Design review of a minibinder against a bacterial DUF3782 domain-containing protein

Target sequence: MKFNPFGSKWGDFIEDFVAPAAEWLFKEWGIEIHEVYQQARKWREDGKRIEIDIVGVNSEYIVLIKVSTTLGIDDVKEHLERLAQFREFFPQYGNRKIVGAVAGIVIDEGADKFAYKNGLFVIAQSGESVKILNDPNFKPKLL

Starting binder sequence: DDDDDEEESEEKIRILRRIFAVLKEYLLAKKEDSDDDELYKLRRELRRLLKEYARFAGLDDDDVDEFLEDLISQ

The predicted pose of the binder on its target:
Amino acid sequence: MKFNPFGSKWGDFIEDFVAPAAEWLFKEWGIEIHEVYQQARKWREDGKRIEIDIVGVNSEYIVLIKVSTTLGIDDVKEHLERLAQFREFFPQYGNRKIVGAVAGIVIDEGADKFAYKNGLFVIAQSGESVKILNDPNFKPKLL
Amino acid sequence: DDDDDEEESEEKIRILRRIFAVLKEYLLAKKEDSDDDELYKLRRELRRLLKEYARFAGLDDDDVDEFLEDLISQ
């Protein structure tokens, strides 16, 4: 029988689409990441919880990245909600600028434009690597 | 660090990048309603790469077929 619940060993596989590249992806915008964490989770005593696929950190910025196999508009909307909640869960980063990004191996029609409008980076598969799709003149929303 | 861990890490990343490149080709071909022979060929290559990654990464390769089907149904 080949059935296996995928929640244990393969659960973060798709995030490795981006995680190895997080160090250098944002350099063109002056953001050089020094620490990368995957599946950042926090549970509060009041029962609230948050989960972020990839968190990139340096002394000035925190980059929050949501990774999907196929990136749709609903994924972008969900990530915007997470971005709005982040400081509440992680007040220790209070002085750093929060920047959002979404990633997809395939990007549904309109999801990229919706993300641009909302000030998010869009990361896509490019050959055997990844790249940011935003124009060089793009200015990410800082939270 | 640039010892044996670095060589192993580079090879693991190379396999992983290949997997995602083939996965993208599969998903786009499926979205464009490509013929069954092309989808079958891409699925076979993806399965082969996932098995290679699983063995290299010390993951259970008995689960590869179910993982593959879940991955490509996204």

All structures and effects on binding described here were computed, and none was tested experimentally.

The first step made the binder swaps R18K/D70E. R18, in helix 1, formed a salt bridge with target E128, while D70, in helix 3, had no stable partner. The pair was expected to reduce affinity greatly and was dropped. The binder could not be placed reliably, leaving no contacts to explain why.

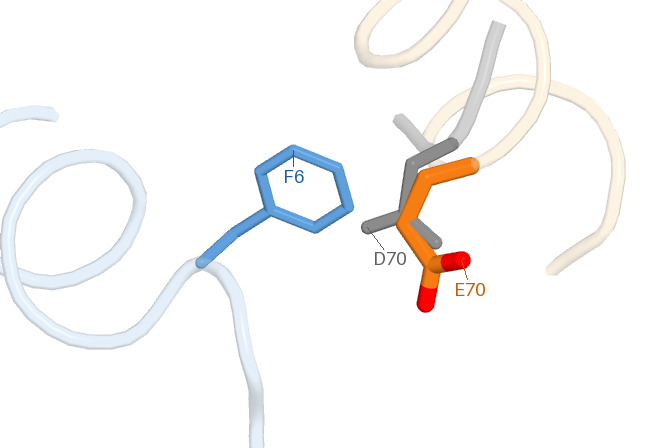
Binder swap D70E near target F6, with the old side chain gray, the new one orange and target residues blue. These views use one predicted model apiece and draw its polar contacts as dashes; the text follows the consensus of the predictions, so the two can differ.

Next came I19T/L59W/Q74F. I19, in helix 1, touched target F13; in the loops, L59 touched target K9 and W10, and Q74 target T69. These swaps were expected to hurt badly, so the starting design stood. In a shifted pose, T19 kept its partner, W59 held only target K9, and F74 met target P5 and F6. Binder L50 and A54 also left target W10, suggesting that uncovering this large ring was costly.

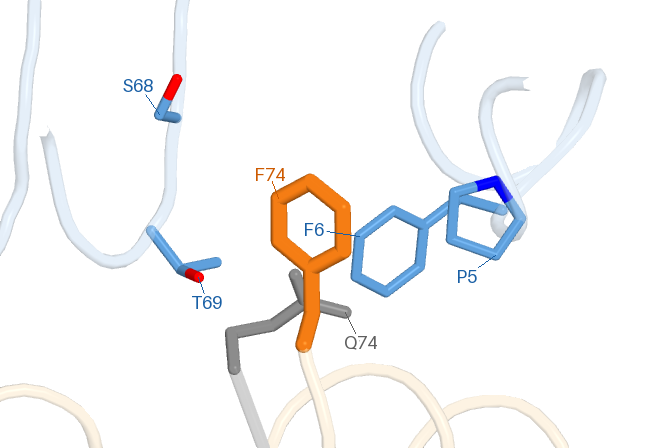
Q74F with target P5, F6, S68 and T69.

F20V/K24R changed helix 1, where F20 lay against target F13, I14, D16, F17 and I105, and K24 touched target I105 and hydrogen-bonded to the Q125 backbone. A large loss of affinity was expected, and the pair was set aside. V20 gave up target I14 and D16 but reached Q125, and R24 lacked the backbone bond. Lost packing by binder L23, A54 and L59 may have added to the cost.

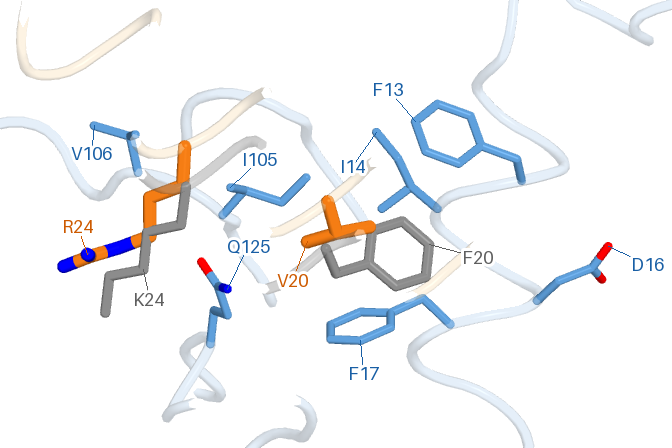
F20V/K24R with target F13, F17, I105 and Q125.

L16M/F20V paired the same valine with a swap one turn away, where L16 touched target F13 and D16. This was expected to enhance affinity and became the best design so far. The pose shifted: M16 added target F17, V20 met target F13, F17, I105 and Q125, binder R17 bonded to target E128, and binder I19 reached target W10. Flexible methionine may have filled space opened by the smaller valine, though neither swap was tried alone.

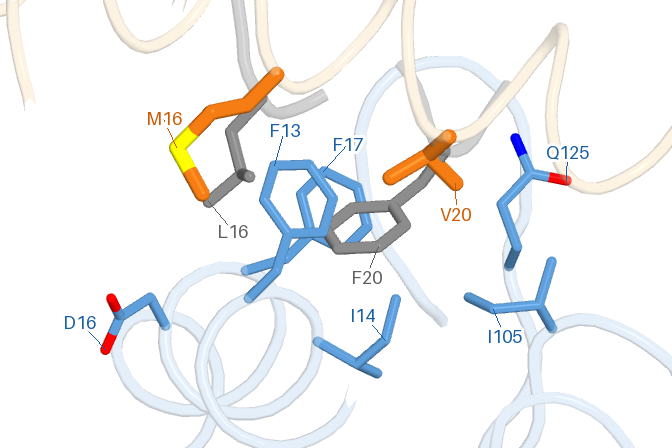
L16M/F20V with target F13, D16, F17 and I105.

On that new background came K24R/D63I/D70E. K24 touched target I105 and hydrogen-bonded to Q125; in helix 3, D63 formed a salt bridge with target K9, and D70 grazed target S8, K9 and W10. The set was expected to reduce affinity sharply and was discarded. R24 bonded to the target I105 backbone, I63 moved to target F6 and W10, and E70 found no lasting partner. Losing the salt bridge plausibly contributed.

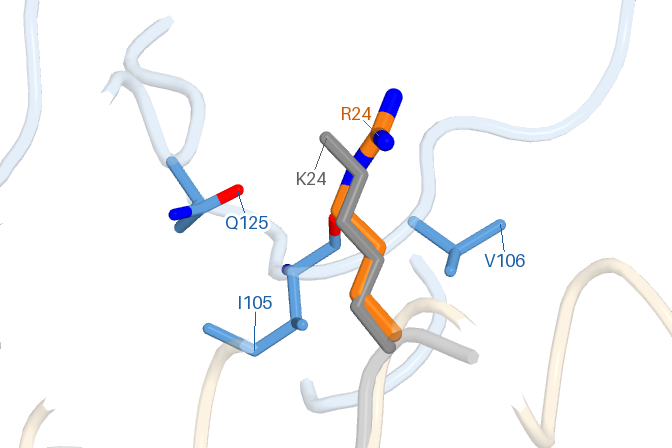
K24R with target I105, V106 and Q125.

R17K/L27Q altered two helix 1 residues. R17 held target E128 through a salt bridge and a bond to its backbone, and L27 rested on target T69 and V106. Expected to hurt severely, the pair was not kept. No dependable pose emerged, but lysine offers fewer hydrogen-bonding arrangements than arginine, and polar glutamine may have suited the valine surface poorly.

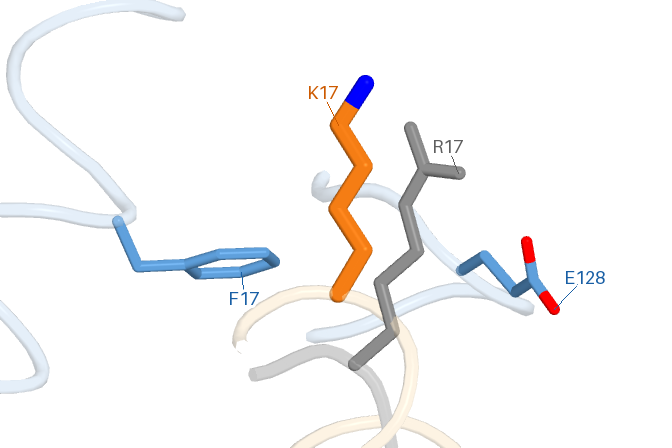
R17K with target F17 and E128.

L23V/D63A shortened L23, which touched target W10 from helix 1, and removed the carboxylate paired with target K9. This step was expected to reduce affinity, and the best design so far stayed. V23 retained target W10 and added I105, whereas A63 hardly reached target K9, making the lost charge pair the likelier cause.

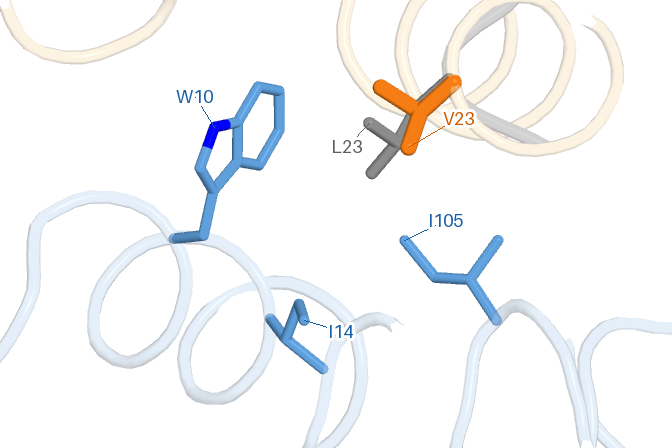
L23V with target W10, I14 and I105.

The following step was K31Y/L50M/Y53F. K31, in helix 1, formed a salt bridge with target D108, while L50 and Y53, in helix 2, touched target W10 and F13 respectively. Affinity was expected to fall steeply, and none was retained. Y31 only brushed target E109, M50 moved to target F6, and F53 met target F6, W10 and F13. The binder had shifted, taking its I19 and V20 off target F13, which probably weakened the hydrophobic center.

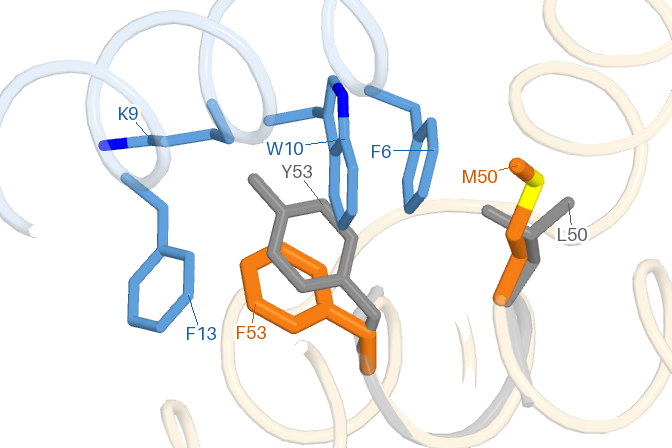
L50M/Y53F with target F6, K9, W10 and F13, the old binder overlaid on the new pose.

L23M/L50A/E66I replaced two leucines touching target W10 and a helix 3 glutamate salt-bridged to target K9. The combination was expected to hurt greatly and was dropped. M23 kept target W10 and added T69, but A50 lost contact and I66 scarcely met target K9. Thinner cover for the tryptophan and the missing charge could both have mattered.

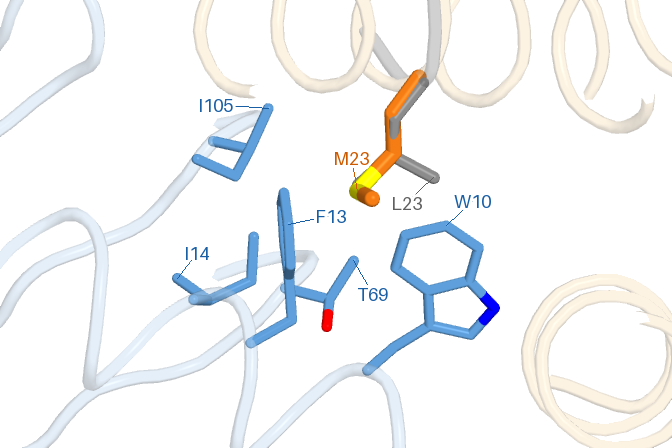
L23M with target W10, F13, I14, T69 and I105.

L27E/E66R put a charge where leucine met target T69 and V106, and reversed one paired with target K9. A much lower affinity was expected, so neither swap went forward. E27 made only glancing contact, R66 turned to target F6, and the shifted pose also broke binder D63's salt bridge. Likely reasons were a carboxylate facing a largely nonpolar patch and repulsion between arginine and lysine.

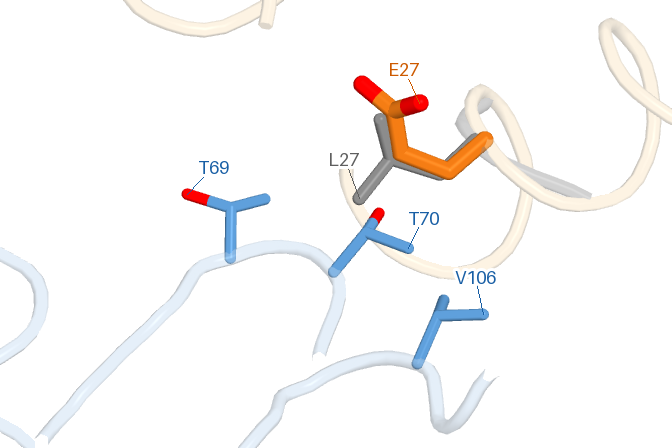
L27E with target T69, T70 and V106.

In I19M/L27A/D63E, the outgoing I19 touched target W10 and F13, L27 target T69 and V106, and D63 target K9. These swaps were expected to hurt and were left behind. M19 kept both partners, but A27 only skimmed target T70 and V106, and E63 had no stable contact. Alanine was probably too short, and charge alone apparently did not secure the salt bridge.

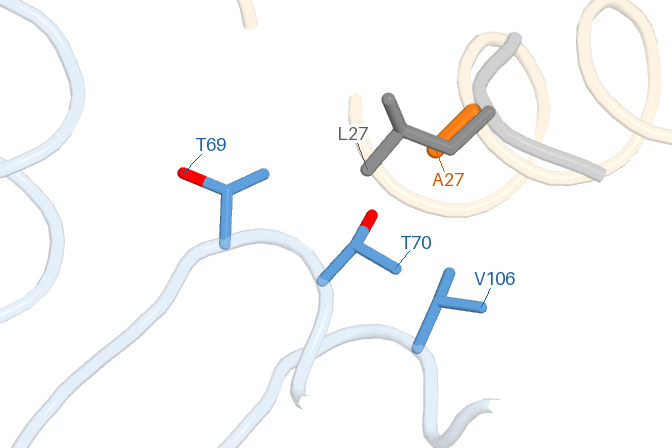
L27A with target T69, T70 and V106.

K24F/Y53K/E66Q spanned all three helices, replacing the lysine at target I105 and Q125, the tyrosine on target F13 and the glutamate at target K9. It was expected to reduce affinity greatly and was rejected. The binder's placement was uncertain, so contacts could not explain the result, although each swap removed chemistry suited to its former partner.

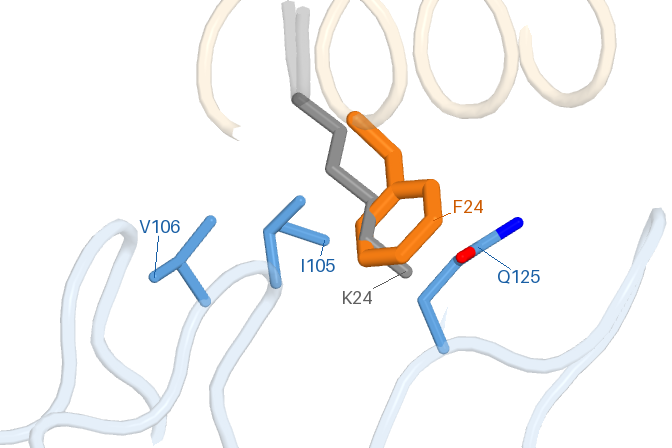
K24F with target I105, V106 and Q125.

K24R/D70E revisited the lysine bonded to target Q125 and the aspartate grazing target S8, K9 and W10, now leaving binder D63 intact. The pair was expected to hurt considerably and was not adopted. R24 kept the hydrogen bond, and E70 reached target F6 and the G7 backbone. Binder I19 and L50 came off target W10, however, which may have outweighed those additions.

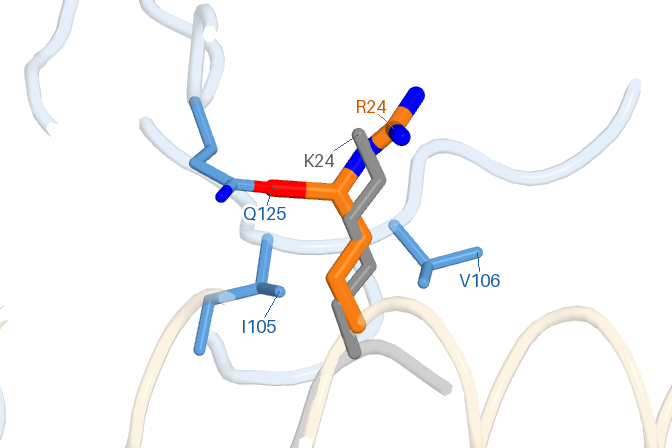
K24R beside target I105, V106 and Q125.

M16D/R17K/K24N ran along helix 1, where M16 touched target F13, D16 and F17, R17 held target E128, and K24 met target I105 and Q125. The expected reduction in affinity was large, and the best design so far was unchanged. No trustworthy pose was obtained; one possibility is that the new aspartate was unwelcome beside the target's aromatic rings and its own aspartate.

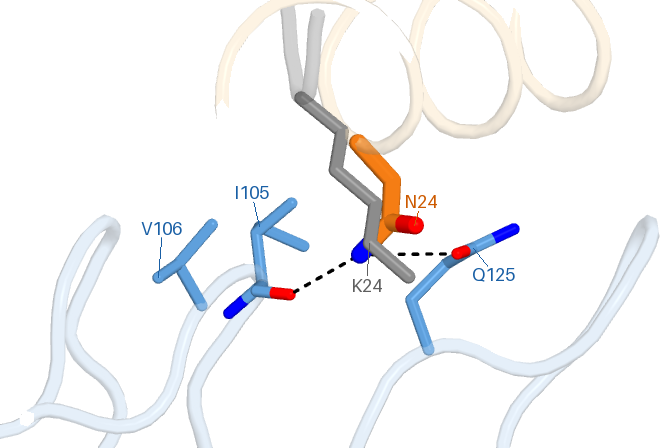
K24N with target I105, V106 and Q125.

K24R/L46M combined the swap beside target I105 and Q125 with one in helix 2, where L46 touched target W10. This was expected to hurt badly and was discarded. R24 retained only target I105, and M46 lost contact. Every design carrying R24 had fared much worse, even one that preserved the bond to target Q125. Arginine was therefore suspect, though never isolated, and that bond could not be the whole explanation.

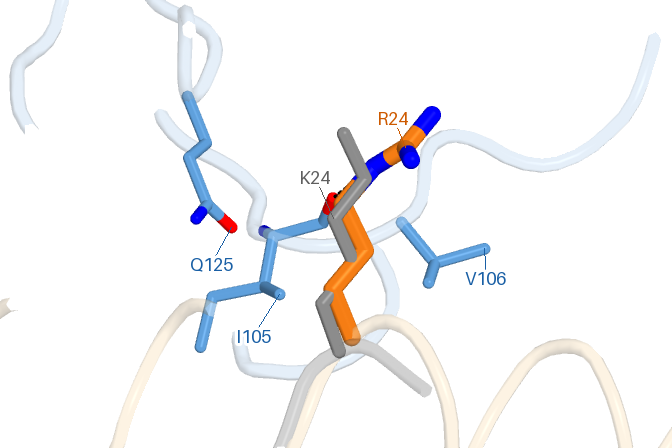
K24R near target I105, V106 and Q125.

K12A/D70E/Q74F changed residues with little involvement: K12 in helix 1 and the terminal Q74 had no steady partners, and D70 only brushed target S8, K9 and W10. Together the swaps were expected to help, and they were kept. A12 remained out of contact, E70 hydrogen-bonded to target S8 and the backbone of K9 and W10, and F74 lay against target W10 and T69. Binder L23 gained target I14, while V20 lost target Q125. Both D70E and Q74F had appeared separately in losing designs, so any benefit probably depended on context, perhaps with phenylalanine steadying the binder's end where the longer glutamate could reach the backbone.

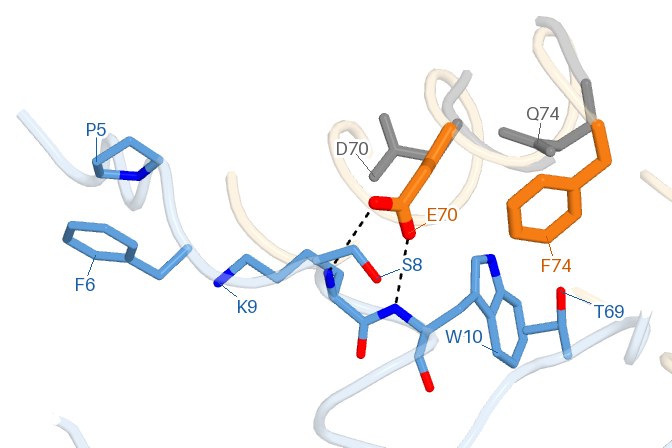
D70E/Q74F with target S8, K9, W10 and T69.

The best design overall carried K12A/L16M/F20V/D70E/Q74F. Its interface was confidently modeled, and the swaps were expected to enhance affinity greatly over the start.

Final binder sequence: DDDDDEEESEEAIRIMRRIVAVLKEYLLAKKEDSDDDELYKLRRELRRLLKEYARFAGLDDDDVDEFLEELISF

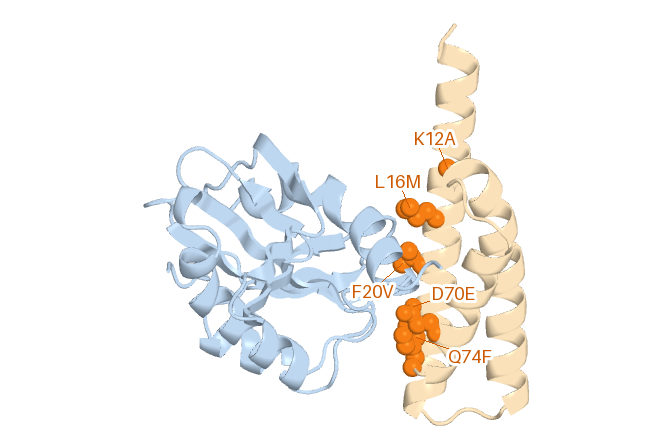
The whole final complex, with the target pale blue, the binder pale orange and side chains that differ from the start as orange spheres.

The predictions favored a hydrophobic face on binder helix 1: M16 with the compact V20 against target F13 and F17, I19 and L23 on target W10, and L27 and L28 on target V106. Binder L50, F67, L71 and F74 further enclosed target W10, and Y53 covered target F13. Around this center they favored matched polar partners: binder R17 for target E128, K24 for target Q125, K31 for target D108, D60 for target K2, D63 and E66 for target K9, and E70 for target S8 and the neighboring backbone.

They disfavored designs that uncovered target W10 or F13, removed the acids facing target K9, placed an acid at binder position 16, made position 27 small or polar, or replaced binder R17 or K24, even with the same charge. Because every step combined swaps, these preferences were inferred from patterns across designs.